The antibody Fv in this account covers a largely helical face of the copper chaperone CopZ from Clostridia, together with neighbouring loops, one of which carries a pair of cysteines. All structures and binding changes are computed, and none has been confirmed by measurement.

Target: MEKKLLIEGMSCNHCVNHVRTALTEDIKGVEVREVSLDGKYAIVNMDDSVKEEELKALIEDLGFQLIAIQ

Starting design: VH: QVQLQQSGAELVRPGTSVKISCKASGYKFNYGHIGWVKQRPGHGLEWIGDILPAKGSTNYNEKFKGKATLTADTSSSTAYMQLSSLTSEDSAVYFCATEAFGNIYWGQGTTLTVSS VL: DIQMTQSSSSFSVSLGDRTTITCKASEDIRSTVAWFQQKPGNAPRLLISGASTLATGVPSRFSGSGSGKDYTLSITSLQTEDVATYYCQQQRSDVYTFGGGTKLEIK

The predicted pose of the binder on its target:
């Protein structure tokens, strides 16, 4: 199921790769389709088993804020 | 507590190579780029390049292509920069840096002196 | 590569005054700029990220602003511990670059 993660705090080019790598490696059932610095979002495909609180915790551990999941 | 511990000062002769290490702790080493920065006495900061340890992928400032080689060992959480064909122009303090927890953490610096 | 220009290499400021340091990018960097403070013998310290976001532990007398190609770091009520060299850095491209630095001195 495709989801759009709205993210605040990505203020650098390397931030994109930090988000992509963490989502890919730390959460089972998540595939990253896109991370956009200018758009302030990530597009993922995620299984029904993926918990939204787990996504939020991971994004916040990177130093960013998960604003919404669409 | 994020820490970057760099290897000690080096005194070397021209034409040789040196390898500077940057051992990371207190964050997930694989996720963050390790950047390398040069500072000559009386000069500003120069970005050398960076490495993403999870993939081993690198970006180099054009000025340092052929001079610097960046590697990372994920099993030891250590990044390395090798500088080759050393000249007096390479005498500088070298820093590693990483982004974690919304901040940027720096190693203590490694002084390289290239002396004939 | 994106060039970052800090037009002033140094200037003298009185304690308690407000000062600004400017930085110009060679192309639009959409606020992907950081400001660093460096004192002699030390590694740089992050002050501002994303043009205007104050880093943790940095006094509120520091602030950042700007957009497009033009960015500023402001220090209000200058204190003795603010004597340092200040660098901007673009973080827009794959290869980051620093400005040349601006050294603040006390009159």
């Amino acid at each position: 199921m495709e989801k759009k993660l709205l993210i605040e705090g990505m203020s650098c080019n390397h931030c994109v790769n930090h988000v992509r790598t963490a989502l890919t490696e730390d959460i089972k059932g998540v595939e990253v389709r896109e991370v956009s610095l200018d758009g302030k979002y990530a597009i993922v495909n995620m299984d029904d088993s993926v918990k939204e609180e787990e996504l939020k915790a991971l994004i916040e551990d990177l130093g960013f804020q998960l604003i919404a999941i669409q | 507590q994020v820490q970057l511990q760099q290897s000690g000062a080096e005194l070397v002769r021209p034409g040789t190579s040196v390898k500077i290490s940057c051992k990371a702790s207190g964050y997930k080493f694989n996720y963050g780029h390790i950047g390398w920065v040069k500072q000559r006495p009386g000069h500003g900061l120069e970005w050398i390049g960076d490495i993403l340890p999870a993939k081993g992928s690198t970006n180099y400032n054009e000025k340092f292509k052929g001079k610097a080689t960046l590697t990372a060992d994920t099993s030891s959480s250590t990044a390395y920069m090798q500088l080759s064909s050393l000249t007096s122009e390479d005498s500088a303090v070298y820093f590693c840096a990483t982004e974690a927890f919304g901040n940027i953490y720096w190693g203590q610096g490694t002084t390289l002196t290239v002396s004939s | 590569d994106i060039q970052m220009t800090q037009s002033s290499s140094s200037f003298s400021v009185s304690l308690g005054d407000r000062t600004t340091i400017t930085c110009k990018a060679s192309e639009d960097i959409r606020s992907t700029v950081a400001w660093f403070q460096q004192k002699p013998g030390n590694a740089p310290r992050l002050l501002i990220s994303g043009a205007s976001t104050l880093a943790t532990g940095v006094p509120s007398r520091f602030s950042g602003s700007g957009s497009g190609k033009d960015y500023t770091l402001s220090i209000t009520s200058l204190q003795t511990e603010d004597v340092a060299t200040y660098y901007c850095q673009q973080q827009r491209s794959d290869v980051y670059t620093f400005g040349g630095g601006t050294k603040l001195e006390i009159k």

Numbering is sequential along each chain. Antibody residues are marked heavy or light, and unmarked residues belong to the target. At the start, the heavy chain lies along the helix from His14 to Asp26 and reaches Asp61 and Leu62, while the light chain meets Ser11 through His14 and Asp38.

The first variant is heavy Tyr31His/Glu99Phe. The tyrosine, in CDR-H1, rests on Thr21, Ala22, Asp26 and Leu62 and hydrogen-bonds to Asp26; the glutamate, in CDR-H3, lies against His18. The pair is predicted to strengthen binding and is carried forward. Heavy His31 makes a smaller contact, on Ala22, while heavy Phe99 touches both His18 and Phe64. A ring may suit these aromatic neighbours, but either replacement could be responsible.

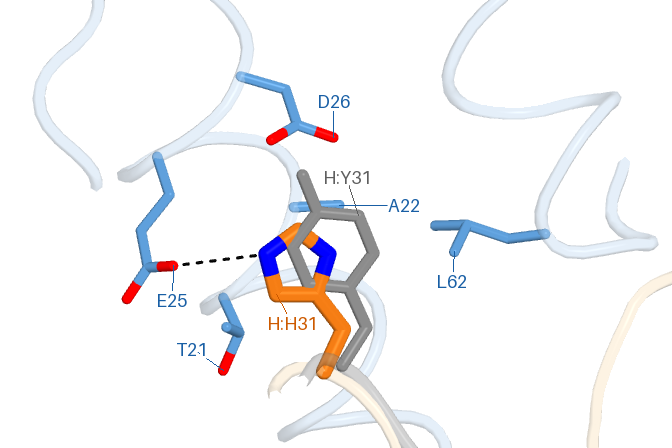
Heavy Tyr31His near Thr21, Ala22 and Asp26, with the old side chain gray, the new one orange and target residues blue. Dashes in these pictures mark polar contacts in a single prediction; a bond that most other predictions lack is treated as absent in the text.

Heavy Gly32Val/Leu52Ile with light Tyr96Arg replaces a glycine grazing His18, a CDR-H2 leucine on Asn17, and a CDR-L3 tyrosine that hydrogen-bonds to the backbone and side chain of His14. The predicted outcome is a large loss of binding. No reliable pose emerges, so contacts cannot explain it.

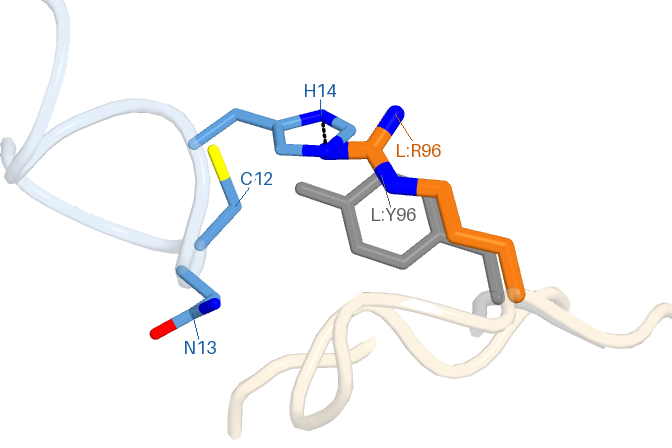
Light Tyr96Arg beside Cys12, Asn13 and His14.

Heavy Leu52Tyr/Phe101Lys with light Arg92Tyr changes that leucine, a phenylalanine skimming Asp61 to Gly63, and an arginine salt-bridged to Asp38. Swapped into the best design so far, they impair predicted binding. Heavy Tyr52 adds hydrogen bonds to Thr21 and the Asn17 backbone, and heavy Lys101 stays peripheral. Light Tyr92 loses the salt bridge, which may outweigh the new bonds.

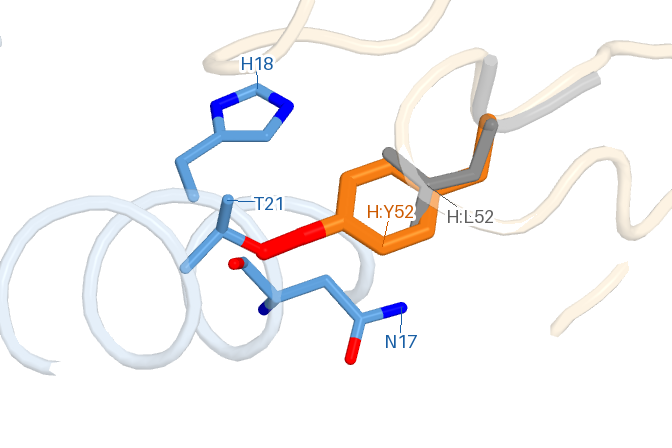
Heavy Leu52Tyr beside Asn17, His18 and Thr21.

Heavy His31Tyr/His33Phe/Phe99Glu restores two starting residues and replaces a histidine that lies on His14 and hydrogen-bonds to Asn17 and His18. It is predicted to reduce affinity sharply. Heavy Tyr31 regains its bond to Asp26, but heavy Glu99 does not reach Phe64, and heavy Phe33 packs without either hydrogen bond. Position 33 may need a polar group on its ring.

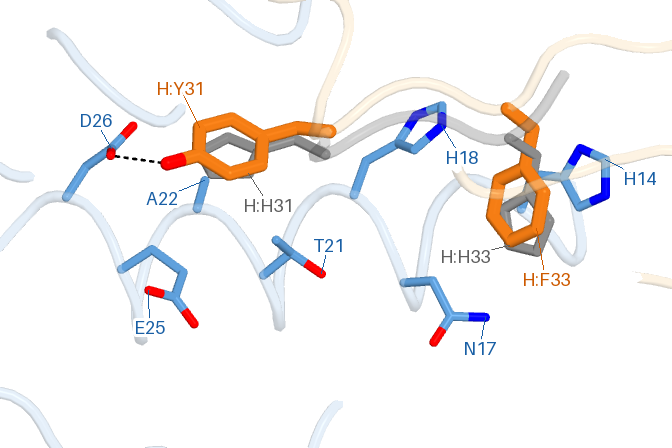
Heavy His31Tyr/His33Phe along His14, Asn17, His18 and Asp26.

Heavy Phe99Met/Gly102Val with light Tyr96Leu alters the ring on His18 and Phe64, a glycine close to Leu62 and Gly63, and the tyrosine holding His14. Predicted affinity is greatly diminished. Heavy Met99 shifts toward His14 and heavy Val102 meets Gly63 and Phe64. Light Leu96, unable to hydrogen-bond through its side chain, scarcely reaches His14, a likely cost.

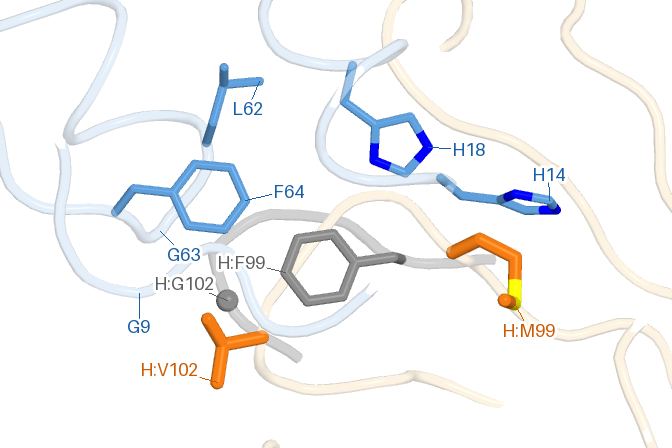
Heavy Phe99Met/Gly102Val near His14, His18, Gly63 and Phe64.

Heavy Lys28Tyr/His31Ser/Asp50Ser removes a salt bridge to Asp26, a contact with Ala22 and a hydrogen bond to His14. The set greatly weakens modelled binding. Heavy Ser31 touches Thr21, but heavy Tyr28 and Ser50 only brush Glu25 and His14. Giving up two charged partners for polar target residues probably contributes.

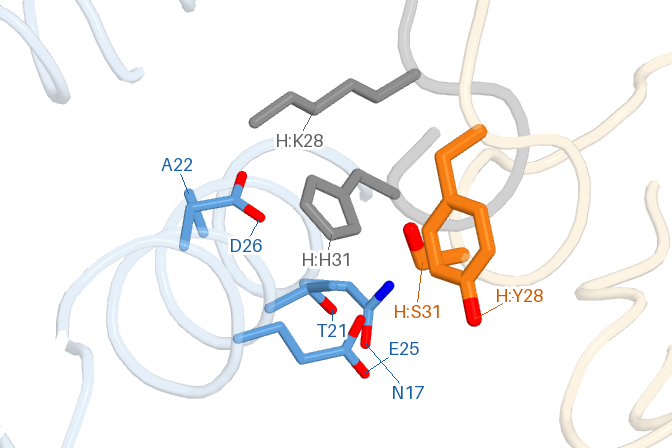
Heavy Lys28Tyr/His31Ser near Thr21, Ala22, Glu25 and Asp26.

Heavy His31Arg/His33Tyr/Phe99Met revisits the residues on Ala22, on His14, Asn17 and His18, and on His18 and Phe64. The outcome is no real change in predicted binding, and the variant is not kept. Heavy Arg31 forms a salt bridge with Asp26, and heavy Met99 nestles among Cys12, Cys15, His18 and Phe64. Heavy Tyr33 keeps the hydrogen bonds that phenylalanine lost, which supports the value of a polar ring.

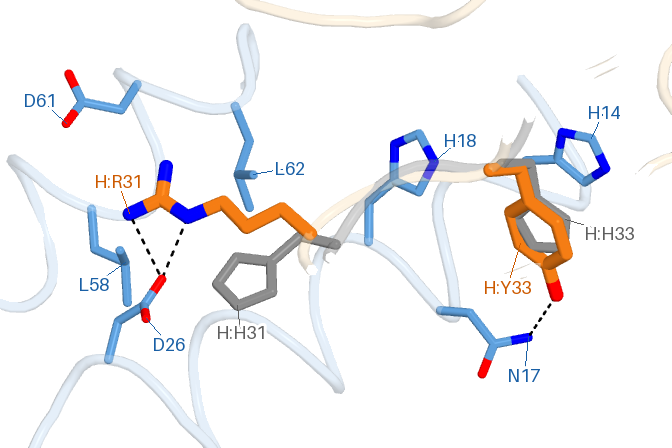
Heavy His31Arg/His33Tyr near His14, Asn17, His18 and Asp26.

Heavy Gly32Arg with light Arg92Lys/Tyr96Phe changes the glycine by His18, the arginine bonded to Asn13 and Asp38, and the tyrosine on His14. Together they severely impair computed binding. Heavy Arg32 gains contacts with His18, Asp61 and Leu62. Light Lys92, though still positive, loses the salt bridge, and light Phe96 packs on His14 without hydrogen bonds. Arginine's reach and tyrosine's hydroxyl may both matter.

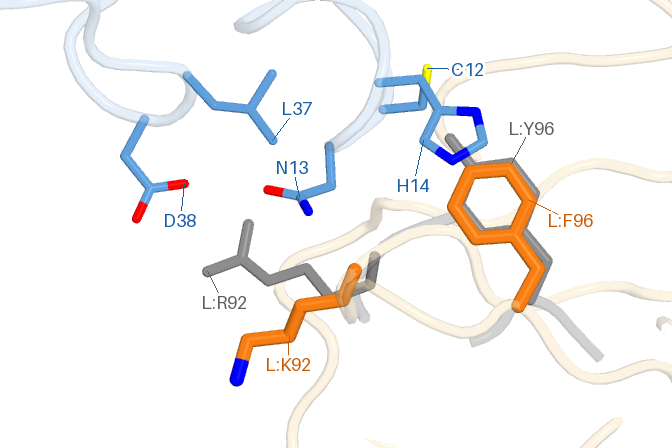
Light Arg92Lys/Tyr96Phe near Asn13, His14 and Asp38.

Heavy Gly32Leu with light Tyr96Val again replaces the glycine near His18 and the tyrosine bonded to His14. Compared with the best design so far, it is predicted to reduce affinity. Heavy Leu32 settles on His18, but light Val96 falls short of His14. The weakened hold on His14 is again the likelier cause.

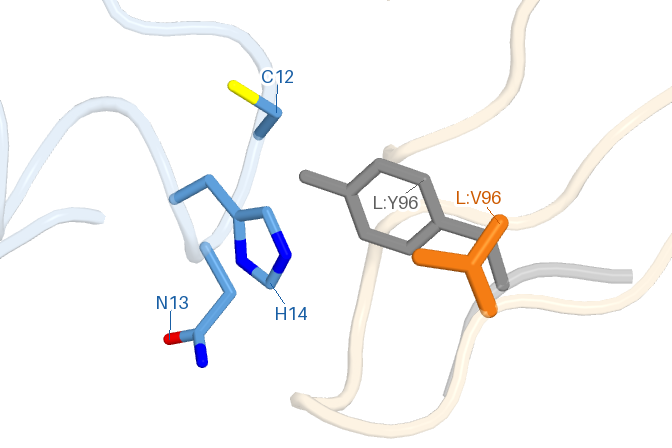
Light Tyr96Val beside Cys12, Asn13 and His14.

Heavy Gly32Tyr/Leu52Phe with light Thr32Tyr puts rings where smaller residues meet His18, Asn17 and Ser11, respectively. Predicted affinity improves, and all three are carried forward. Heavy Tyr32 spans His18 and Leu62, and heavy Phe52 covers Asn17 and Thr21. Light Tyr32, in CDR-L1, rests on Ser11 and Leu37 and hydrogen-bonds to Asp38 and the Leu37 backbone. Broader coverage with the central bonds intact plausibly explains the gain.

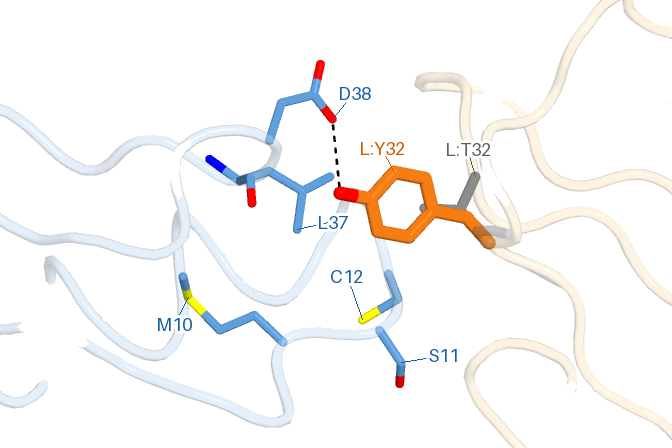
Light Thr32Tyr near Ser11, Leu37 and Asp38.

Heavy Ala54Ile with light Ala55Leu/Ser93Thr changes an alanine grazing Thr21, an alanine without lasting target contact, and a serine brushing Asn13. The set strengthens predicted binding and joins the best design so far. Heavy Ile54 reaches Glu25, and light Asp94 gains a backbone hydrogen bond to His14. The two light replacements add no contacts themselves, so the isoleucine is a plausible but unproven contributor.

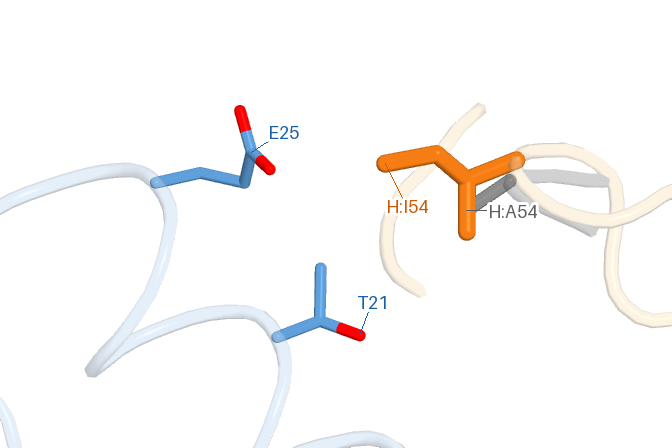
Heavy Ala54Ile beside Thr21 and Glu25.

Light Arg30Ile/Tyr32Asp/Thr93Asn replaces another arginine salt-bridged to Asp38, the tyrosine bonded to Leu37 and Asp38, and the threonine near Asn13. The expected outcome is a loss of binding. Light Ile30 hardly meets Asp38, light Asp32 keeps only Ser11, and light Asn93 stays marginal. Removing a positive charge and adding a negative one probably suits this acidic spot poorly.

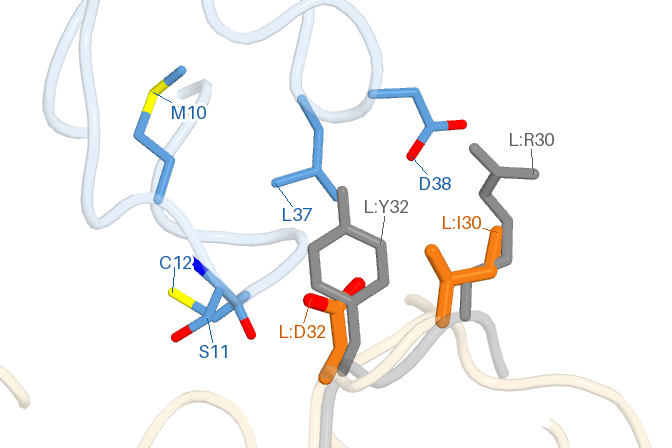
Light Arg30Ile/Tyr32Asp near Ser11, Leu37 and Asp38.

Light Tyr32Ser/Thr93Ser shrinks the same tyrosine and threonine. Swapped in, the pair does not appreciably alter predicted binding and is not kept. Light Ser93 still brushes Asn13, while light Ser32 and Gly50 each hydrogen-bond to Ser11, perhaps offsetting the lost bonds to Leu37 and Asp38.

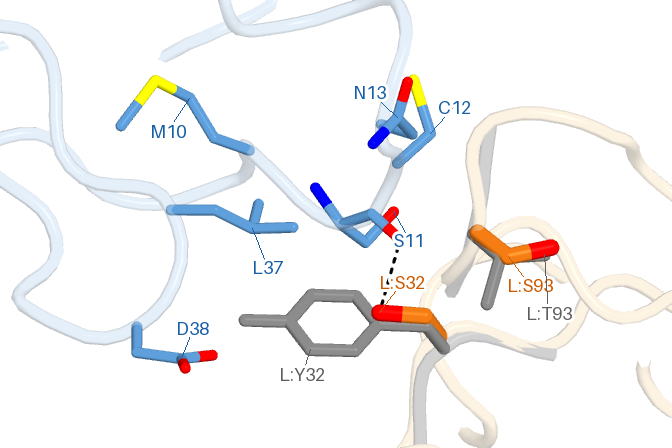
Light Tyr32Ser/Thr93Ser near Ser11, Asn13, Leu37 and Asp38.

Heavy Gly102Leu with light Arg92Tyr/Thr93Pro changes a glycine now backbone-bonded to Leu62, the arginine holding Asn13 and Asp38, and its neighbouring threonine. It is predicted to reduce affinity. Heavy Leu102 packs against Gly63 and Phe64 but loses the backbone bond. Light Pro93 bonds to Asn13, while light Tyr92 touches Asn13 and Leu37 without a salt bridge. Added packing seems not to repay the lost polar contacts.

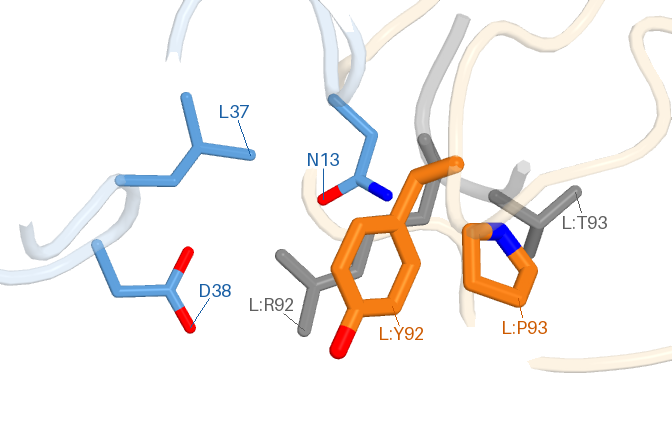
Light Arg92Tyr/Thr93Pro near Asn13, Leu37 and Asp38.

Heavy Phe101Trp with light Tyr32Phe/Asp94Phe alters the ring on Asp61, the tyrosine by Leu37 and Asp38, and the aspartate backbone-bonded to His14. Predicted affinity is diminished. Heavy Trp101 only skims the target, light Phe32 keeps its packing but no hydrogen bonds, and light Phe94 rests on Asn13 without the His14 bond. This polar patch may be a poor match for purely hydrophobic rings.

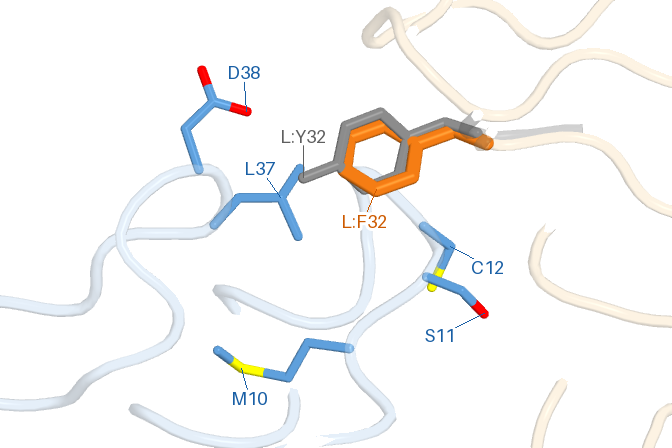
Light Tyr32Phe near Ser11, Leu37 and Asp38.

Light Tyr32Asn/Ser49Phe replaces that tyrosine and a framework serine just touching Ser11. The pair leaves modelled binding about as is, and is set aside. Light Phe49 makes little contact, but light Asn32 and Gly50 hydrogen-bond to Ser11, apparently compensating as in the serine variant.

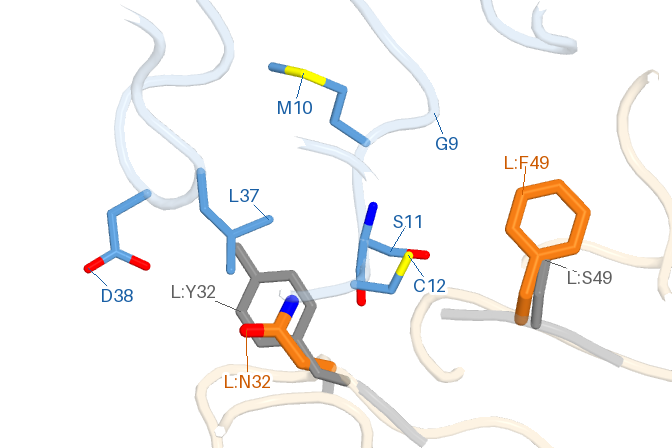
Light Tyr32Asn/Ser49Phe near Gly9, Ser11, Leu37 and Asp38.

Heavy Tyr32His/Phe99Glu with light Tyr32Thr changes both rings on His18, which also touch Leu62 and Phe64, and the tyrosine by Leu37 and Asp38. The outcome is no real change in predicted binding, so the best design so far stands. Heavy His32 still packs on His18, heavy Glu99 hydrogen-bonds to it, and light Thr32 touches Ser11. The contacts do not fully explain this tolerance, but none of the three replaced residues appears indispensable.

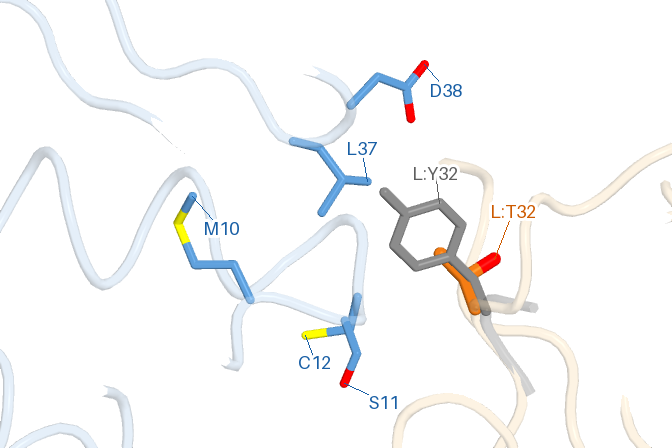
Light Tyr32Thr near Ser11, Leu37 and Asp38.

The best design overall carries heavy Tyr31His/Gly32Tyr/Leu52Phe/Ala54Ile/Glu99Phe and light Thr32Tyr/Ala55Leu/Ser93Thr. It is predicted to bind far better than the start, with a confidently modelled interface.

Final design: VH: QVQLQQSGAELVRPGTSVKISCKASGYKFNHYHIGWVKQRPGHGLEWIGDIFPIKGSTNYNEKFKGKATLTADTSSSTAYMQLSSLTSEDSAVYFCATFAFGNIYWGQGTTLTVSS VL: DIQMTQSSSSFSVSLGDRTTITCKASEDIRSYVAWFQQKPGNAPRLLISGASTLLTGVPSRFSGSGSGKDYTLSITSLQTEDVATYYCQQQRTDVYTFGGGTKLEIK

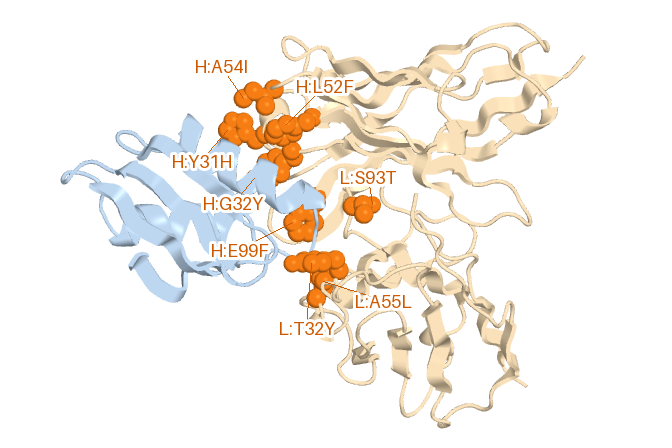
The final complex, with the target pale blue, the binder pale orange and side chains that differ from the start as orange spheres.

Because replacements come in groups, what this target wants is inferred from recurring patterns. The predictions favor hydrogen-bonding partners for His14, namely light Tyr96 and heavy Asp50, and a polar ring, histidine or tyrosine, at heavy 33 for Asn17 and His18. They favor positive charges facing the aspartates: light Arg92 and Arg30 at Asp38, and heavy Lys28 at Asp26.

Around this core, they favor a ring at heavy 32 on His18, with phenylalanine at heavy 52 and isoleucine at heavy 54 covering the helix. Heavy 99 can accept phenylalanine, methionine or glutamate in suitable company, and light 32 accepts tyrosine or a small, uncharged polar residue. The changes to avoid, on these predictions, are replacing light Tyr96 or Arg92, enlarging heavy Gly102, placing negative charge near Asp38, and trading the core's hydrogen bonds for hydrophobic bulk.